# Design review: a minibinder against an Acinetobacter Knr4/Smi1-like protein

The starting design is an 87-residue minibinder that sits with its fourth strand and second helix against a Knr4/Smi1-like domain-containing protein from Acinetobacter.

Starting design: MLYLELKVGGERKEFPLDPDNIDETLEKIYEFLKELSDDDKLKVNVSFYKDSRRTYSQYSFPKMTAEKIFELIKILVEKYIERYFGL

Target: MPYQNLNIMYDFGPIDVEVIENFEQDKKINFPLSYKNLMTCHNGVQFIENSFEYSDSNNEIGESSIGFCCFGKELGGDHIENCQDQDIYGQDRIVIFGLNGCGDYIGFDYRSDVNNPKVVLMYHDQYIKDQHGQPKLKLVEVSDSFDNFLSLLR

The two are predicted to dock like this:
């Protein structure tokens, strides 16, 4: 298991995989298998190792953290269904699965492949313009896969 | 300077994390949690940062007792002291 060396601080426990599969069907994407396995057993998990480094938009080392969004209506959880606001993001095919506690979003970037997303950090307060001059949130690639993203957590 | 911020409801308090005074700081953190423990469980967010630009590592705990929150905070403080001071 890619997360076997990560220490779980808390989670909301197991869920029916059908809940996750219904979300995949609604969004027309496939989550990475390791993400689905993790969330099925440890919905809305928070690891002690929640920090990661990334190359920011200036090619300098940035640091951020992740708390996983949860499926369903768990009290106290950041509900994944409430995290998907395309009007705020200004772009399609990004599925948010985590938050960093200061308002930024960690997401699966499906723009190139509905089966093999990259992991991106999307800044809540930094905008750039798309090809039509409309604002969209700036994002940076954190990792080329969910499994590699898990290996960055410290 | 490494800092820990506790956010409990509308209350926020920042604690400098100095390895030379860490036991005293942990005592102050516990006292703050106990002071706010009006109904025995608290909803707490814990953030770690350094200097004026935040190092964004935040933990958002479900409602739990001050004692349980403090045990988690001790684990996290040990992690961040080692990470930033090499201790």
């Amino acid at each position: 298991m890619p997360y076997q060396n990560l220490n779980i601080m808390y989670d909301f426990g197991p869920i029916d995989v059908e809940v996750i599969e219904n979300f995949e069907q609604d969004k027309k994407i496939n989550f990475p298998l390791s993400y689905k396995n993790l969330m099925t057993c440890h919905n809305g998990v928070q690891f002690i190792e929640n920090s990661f480094e990334y190359s920011d938009s200036n090619n300098e080392i940035g640091e951020s953290s992740i708390g996983f969004c949860c499926f369903g209506k768990e009290l106290g959880g950041d509900h994944i269904e409430n995290c998907q606001d395309q009007d705020i993001y200004g772009q399609d095919r990004i599925v948010i699965f985590g938050l960093n506690g200061c308002g930024d979003y960690i997401g699966f970037d499906y723009r190139s492949d509905v089966n093999n997303p990259k992991v991106v950090l999307m800044y809540h307060d930094q905008y750039i313009k798309d090809q039509h001059g409309q604002p969209k949130l700036k994002l940076v690639e954190v990792s080329d896969s969910f499994d590699n993203f898990l290996s960055l957590l410290r | 300077m490494l800092y820990l911020e506790l956010k409990v409801g509308g209350e926020r308090k920042e604690f400098p994390l100095d390895p030379d005074n860490i036991d005293e700081t942990l005592e102050k953190i516990y006292e703050f949690l106990k002071e706010l423990s009006d109904d025995d469980k608290l909803k707490v967010n814990v953030s770690f940062y350094k200097d004026s630009r935040r190092t964004y590592s935040q933990y958002s705990f479900p409602k739990m007792t001050a004692e349980k929150i403090f045990e988690l905070i001790k684990i996290l403080v040990e992690k961040y002291i080692e990470r930033y001071f090499g201790l």

All structures and effects on binding here are computed predictions, and none has been measured. Target residues are always marked as such; the others belong to the binder.

Along strand 4, S57 and the Q58 backbone hydrogen-bond to target N50, and the S60 backbone bonds to target Y10 and Q46. Y59 lies among target M9, Q46, I48 and N50. In the following loop, F61 covers target M9 and Y10, and P62 also meets that tyrosine. On helix 2, L72 rests against target M9, K79 bonds to the backbone of target I48 and R154, and R83 bonds to target S51.

Each design is compared with its parent, the best design up to that point.

## Strand 4 and the adjoining loop

The F61R variant is predicted to bind far worse and is dropped. No reliable pose emerges, so the arginine's contacts are unknown. Putting a charge where a ring covered target M9 and Y10 plausibly spoils a hydrophobic contact.

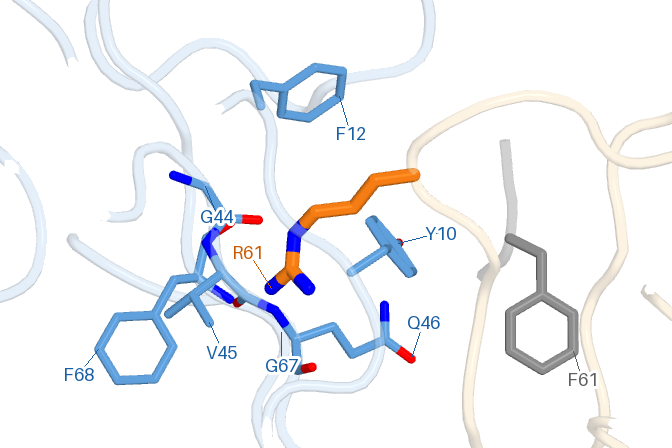
F61R laid onto the parent's pose near target Y10, F12 and Q46, with the old side chain gray, the new one orange and target residues blue. The close-ups each come from a single predicted structure, whose polar contacts are dashed; a bond that most other predictions lack is treated as absent in the text.

The Y59H+S60A+K79R+Y80F mutant is expected to bind far less avidly than the parent. It cannot be placed on the target with confidence. Y59 is a reasonable suspect, given its broad packing and hydrogen bonds, but any of the edits could contribute.

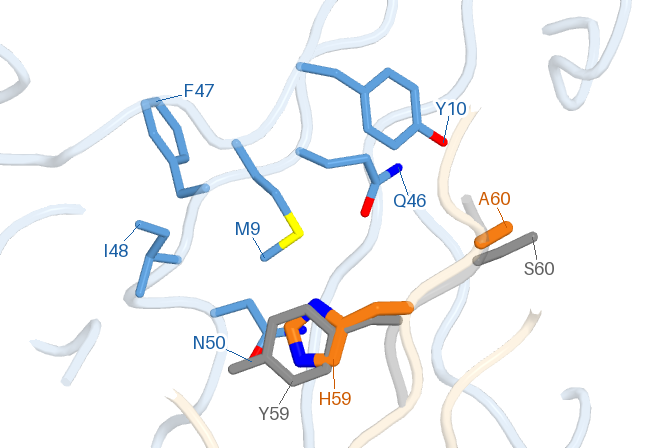
Y59H+S60A near target M9, Y10, Q46, I48 and N50.

With S60A+F61Y+P62D+R83K, binding is expected to fall sharply. The pose is again uncertain. A more polar loop may suit target M9 and Y10 poorly, though the edits cannot be separated. The starting design remains the parent.

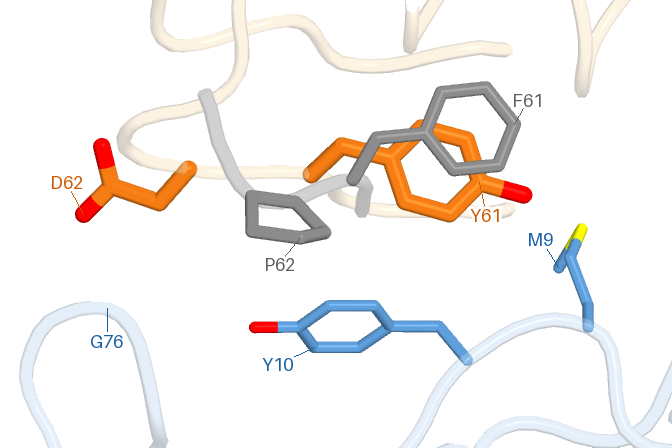
F61Y+P62D beside target M9, Y10 and G76.

## Helix 2 alongside strand 4

The K79Y variant is a keeper, predicted to bind far better, and becomes the parent. The lysine's hydrogen bonds to the target backbone give way to a ring lying against target I48 and E49, while P62 gains contact with target F12. This patch appears to reward a broad packing surface more than a flexible, charged donor.

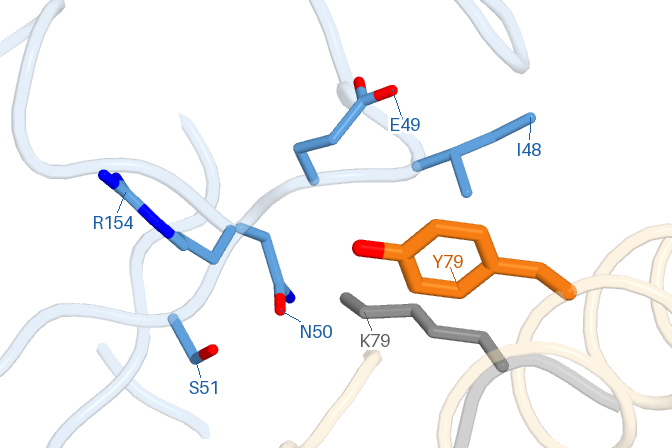
K79Y with target I48, E49 and R154.

The S60F mutant is expected to bind less avidly than the parent and is set aside. The ring reaches target N100, and the position's backbone hydrogen bond moves from target Y10 to target Q46. R83 gains a salt bridge with target E63, but Y59 loses its packing against target Q46. The bulky side chain may disturb how the strand sits.

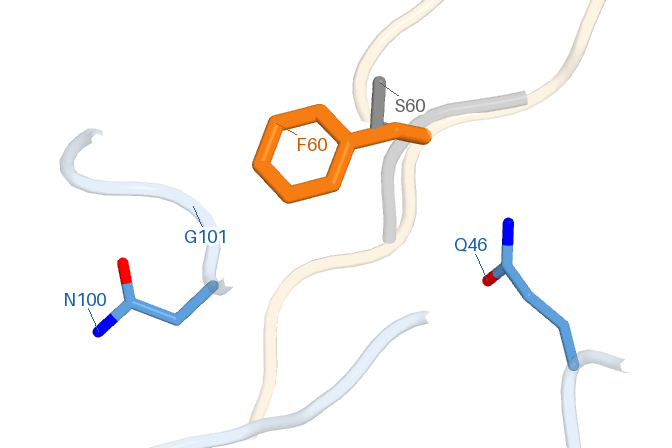
S60F with target Q46, N100 and G101.

With L72M, predicted binding stays about level, and the parent is retained. Methionine keeps the contact with target M9 and extends to target Y10, while Y59 loses touch with target M9. The gain and loss may cancel.

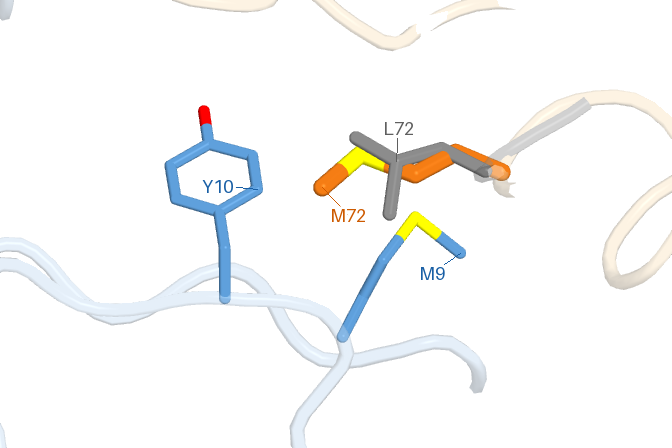
L72M beside target M9 and Y10.

The Q58A+Y80R variant is predicted to bind better and is carried forward. Where Y80 only grazed the target, arginine hydrogen-bonds to target N50 and S51 and to the backbone of target I48 and R154. Its long, donor-rich side chain seems well matched to these polar groups. A58 keeps the backbone bonds to target N50 and S65 but gives up glutamine's contacts with target G101 and C102. Elsewhere, K50 gains a salt bridge with target E63 and Y59 loses some packing. Neither edit can be credited alone.

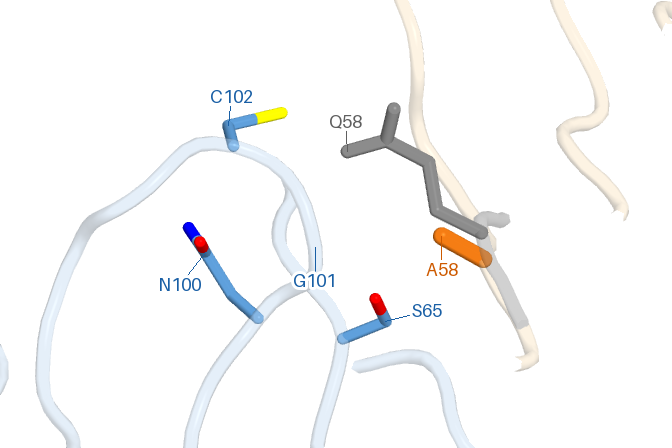
Q58A with target S65, N100, G101 and C102.

## Outlying loops and the helix 2 face

The D18T mutant is expected to bind much as the parent does and is not adopted. Neither side chain makes a lasting contact with the target from this loop.

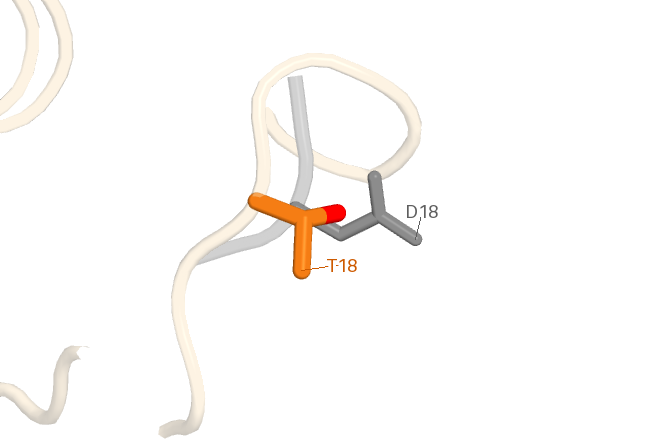
D18T, with no target residue close enough to be drawn.

With K50E+Y79H, binding is expected to decrease steeply, so the parent stands. Reversing the charge at position 50 removes the salt bridge with target E63. Histidine retains only target I48, where tyrosine also reached target E49 and R154. Both losses could matter, in unknown proportions.

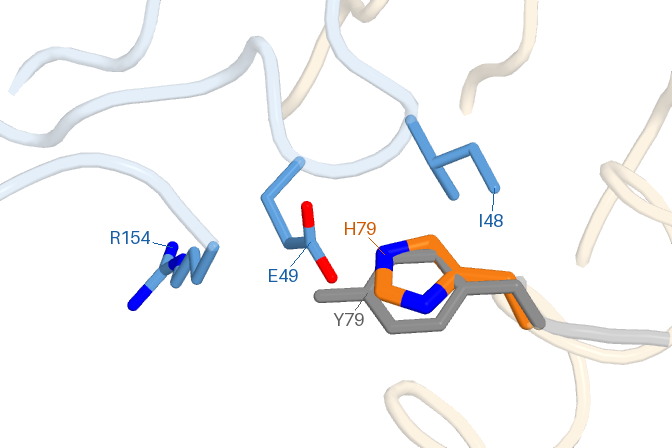
Y79H with target I48, E49 and R154.

The I75K variant brings no real gain or loss in predicted binding and is left behind. Lysine still lies against target M9, presumably through its aliphatic stem, but loses target I48. That contact appears dispensable at this position.

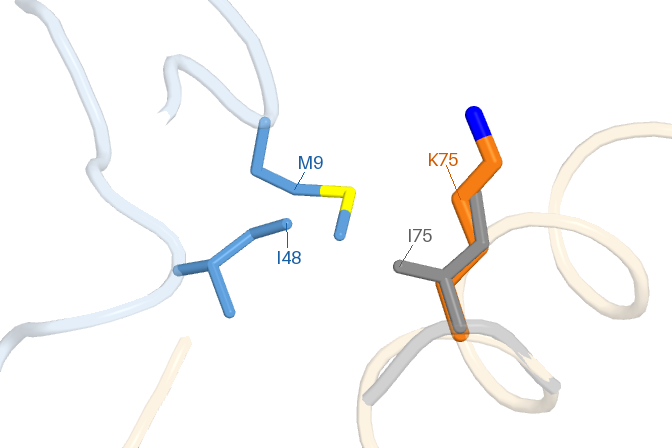
I75K beside target M9 and I48.

## Around target M9, Y10 and Q46

The S60D+M64F+K68Q+L72M mutant is expected to bind more avidly and becomes the parent. F64 and M72 meet target Y10 and M9 respectively, as their predecessors did, and position 68 still has no regular partner. D60 loses a backbone bond to target Q46 and sits near the like charge of target D78, normally a liability.

Elsewhere, N45 gains a hydrogen bond to the backbone of target G101, A58 settles against that glycine, and Y59 replaces F61 against target Q46. A small reseating may help, but the contacts do not clearly explain the gain. L72M was neutral alone in an earlier parent, and the other edits are not isolated.

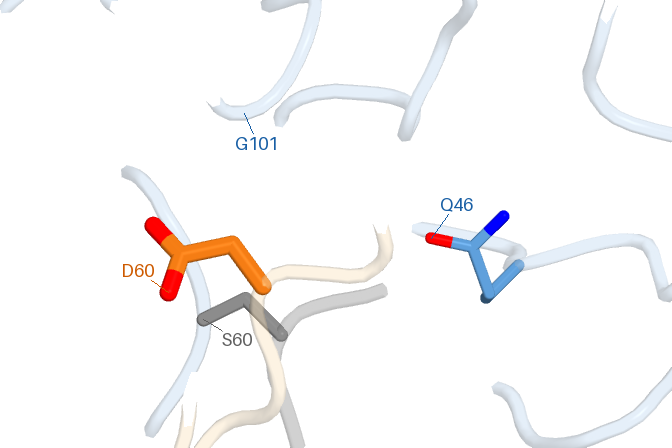
S60D with target Q46 and G101.

## Around target I48, N50 and S51

With R80Y+R83I, predicted binding falls far below the parent's, and the pair is rejected. Tyrosine only brushes target I48 and N50, forfeiting arginine's hydrogen bonds. I83 loses contact with target R154, and Y59 no longer rests on target I48. Removing the like-charge pairing of R83 and target R154 evidently does not compensate. Together with Q58A+Y80R, this suggests that R80 matters, although it is never changed alone.

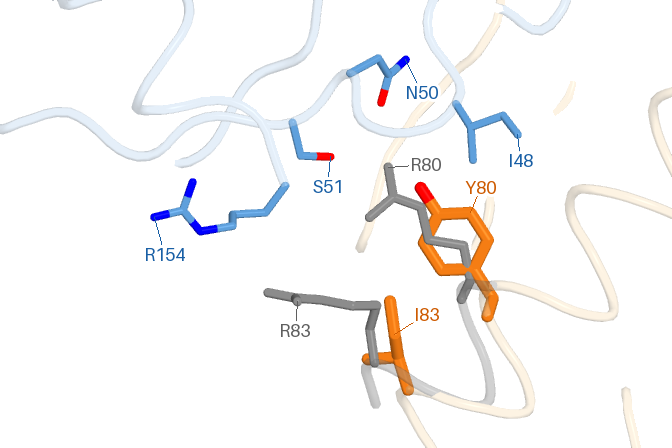
R80Y+R83I with target I48, N50, S51 and R154.

The L42I+L76I variant is predicted to bind about equally well, leaving the parent in place. Position 42 has no persistent target contact either way. I76 keeps target M9 but loses target I48, while Y59 regains target M9. The patch seems to tolerate modest repacking.

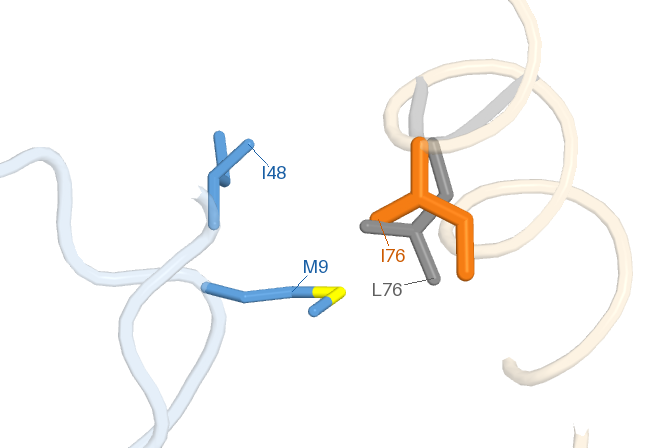
L76I beside target M9 and I48.

## Strand 4 and its flanking loops

The L36M+S52P+Y56F+S57A mutant is expected to bind about as avidly as the parent and is not kept. Positions 36 and 52 remain without stable target contacts. F56 still lies against target E63 and adds a backbone bond to target S51. A57 loses serine's hydrogen bond to target N50, and R80 loses its bond to target S51, while the D60 backbone gains one to target Y10. The hydroxyls at 56 and 57 look dispensable, unless the new backbone bonds mask their loss.

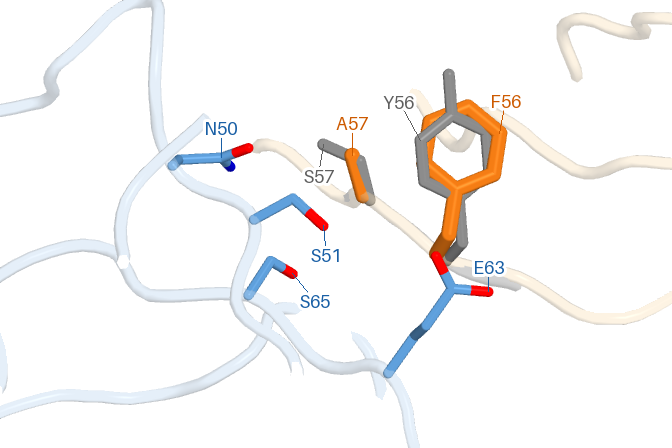
Y56F+S57A with target N50, S51, E63 and S65.

With P62E, binding is expected to decrease, and the edit is dropped. Proline touches target Y10, F12 and G76, whereas glutamate keeps only the glycine. A new backbone bond from D60 to target Y10 does not make up the difference. Proline's compact, nonpolar ring probably suits these aromatics better than a carboxylate, consistent with the earlier design containing P62D.

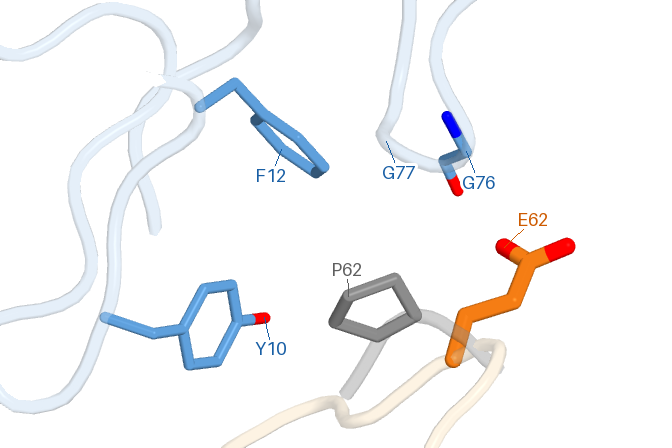
P62E with target Y10, F12, G76 and G77.

## The whole interface

The best design carries Q58A+S60D+M64F+K68Q+L72M+K79Y+Y80R. It is predicted to bind far better than the start, with a confidently modelled interface.

Final design: MLYLELKVGGERKEFPLDPDNIDETLEKIYEFLKELSDDDKLKVNVSFYKDSRRTYSAYDFPKFTAEQIFEMIKILVEYRIERYFGL

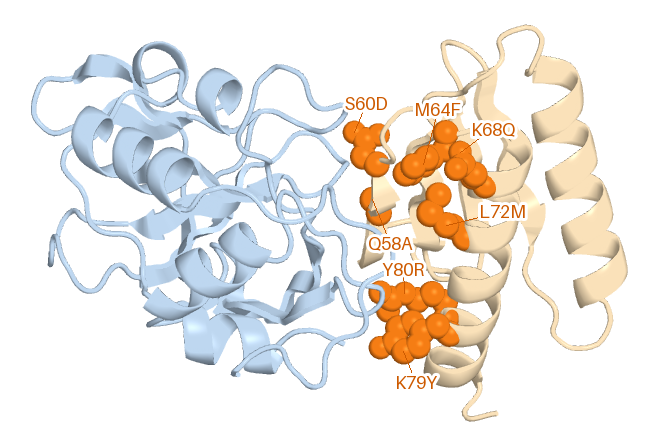
The final complex, with the target pale blue, the binder pale orange and side chains that differ from the start as orange spheres.

The predictions favor a strand whose backbone bonds to target N50 and S65, for which alanine suffices at 58, with Y59 lying against target Q46, I48 and N50. On helix 2, the clearest preference is tyrosine at 79, against target I48 and E49. Combined edits also support arginine at 80 as a hydrogen-bond donor and lysine at 50 opposite target E63.

Target M9, Y10 and F12 appear to want nonpolar cover, especially from F61 and P62, while positions 72, 75 and 76 allow some variation. The predictions argue against arginine at 61, acidic residues at 62 and phenylalanine at 60 and, less directly, against histidine at 59 or 79 and a charge reversal at 50.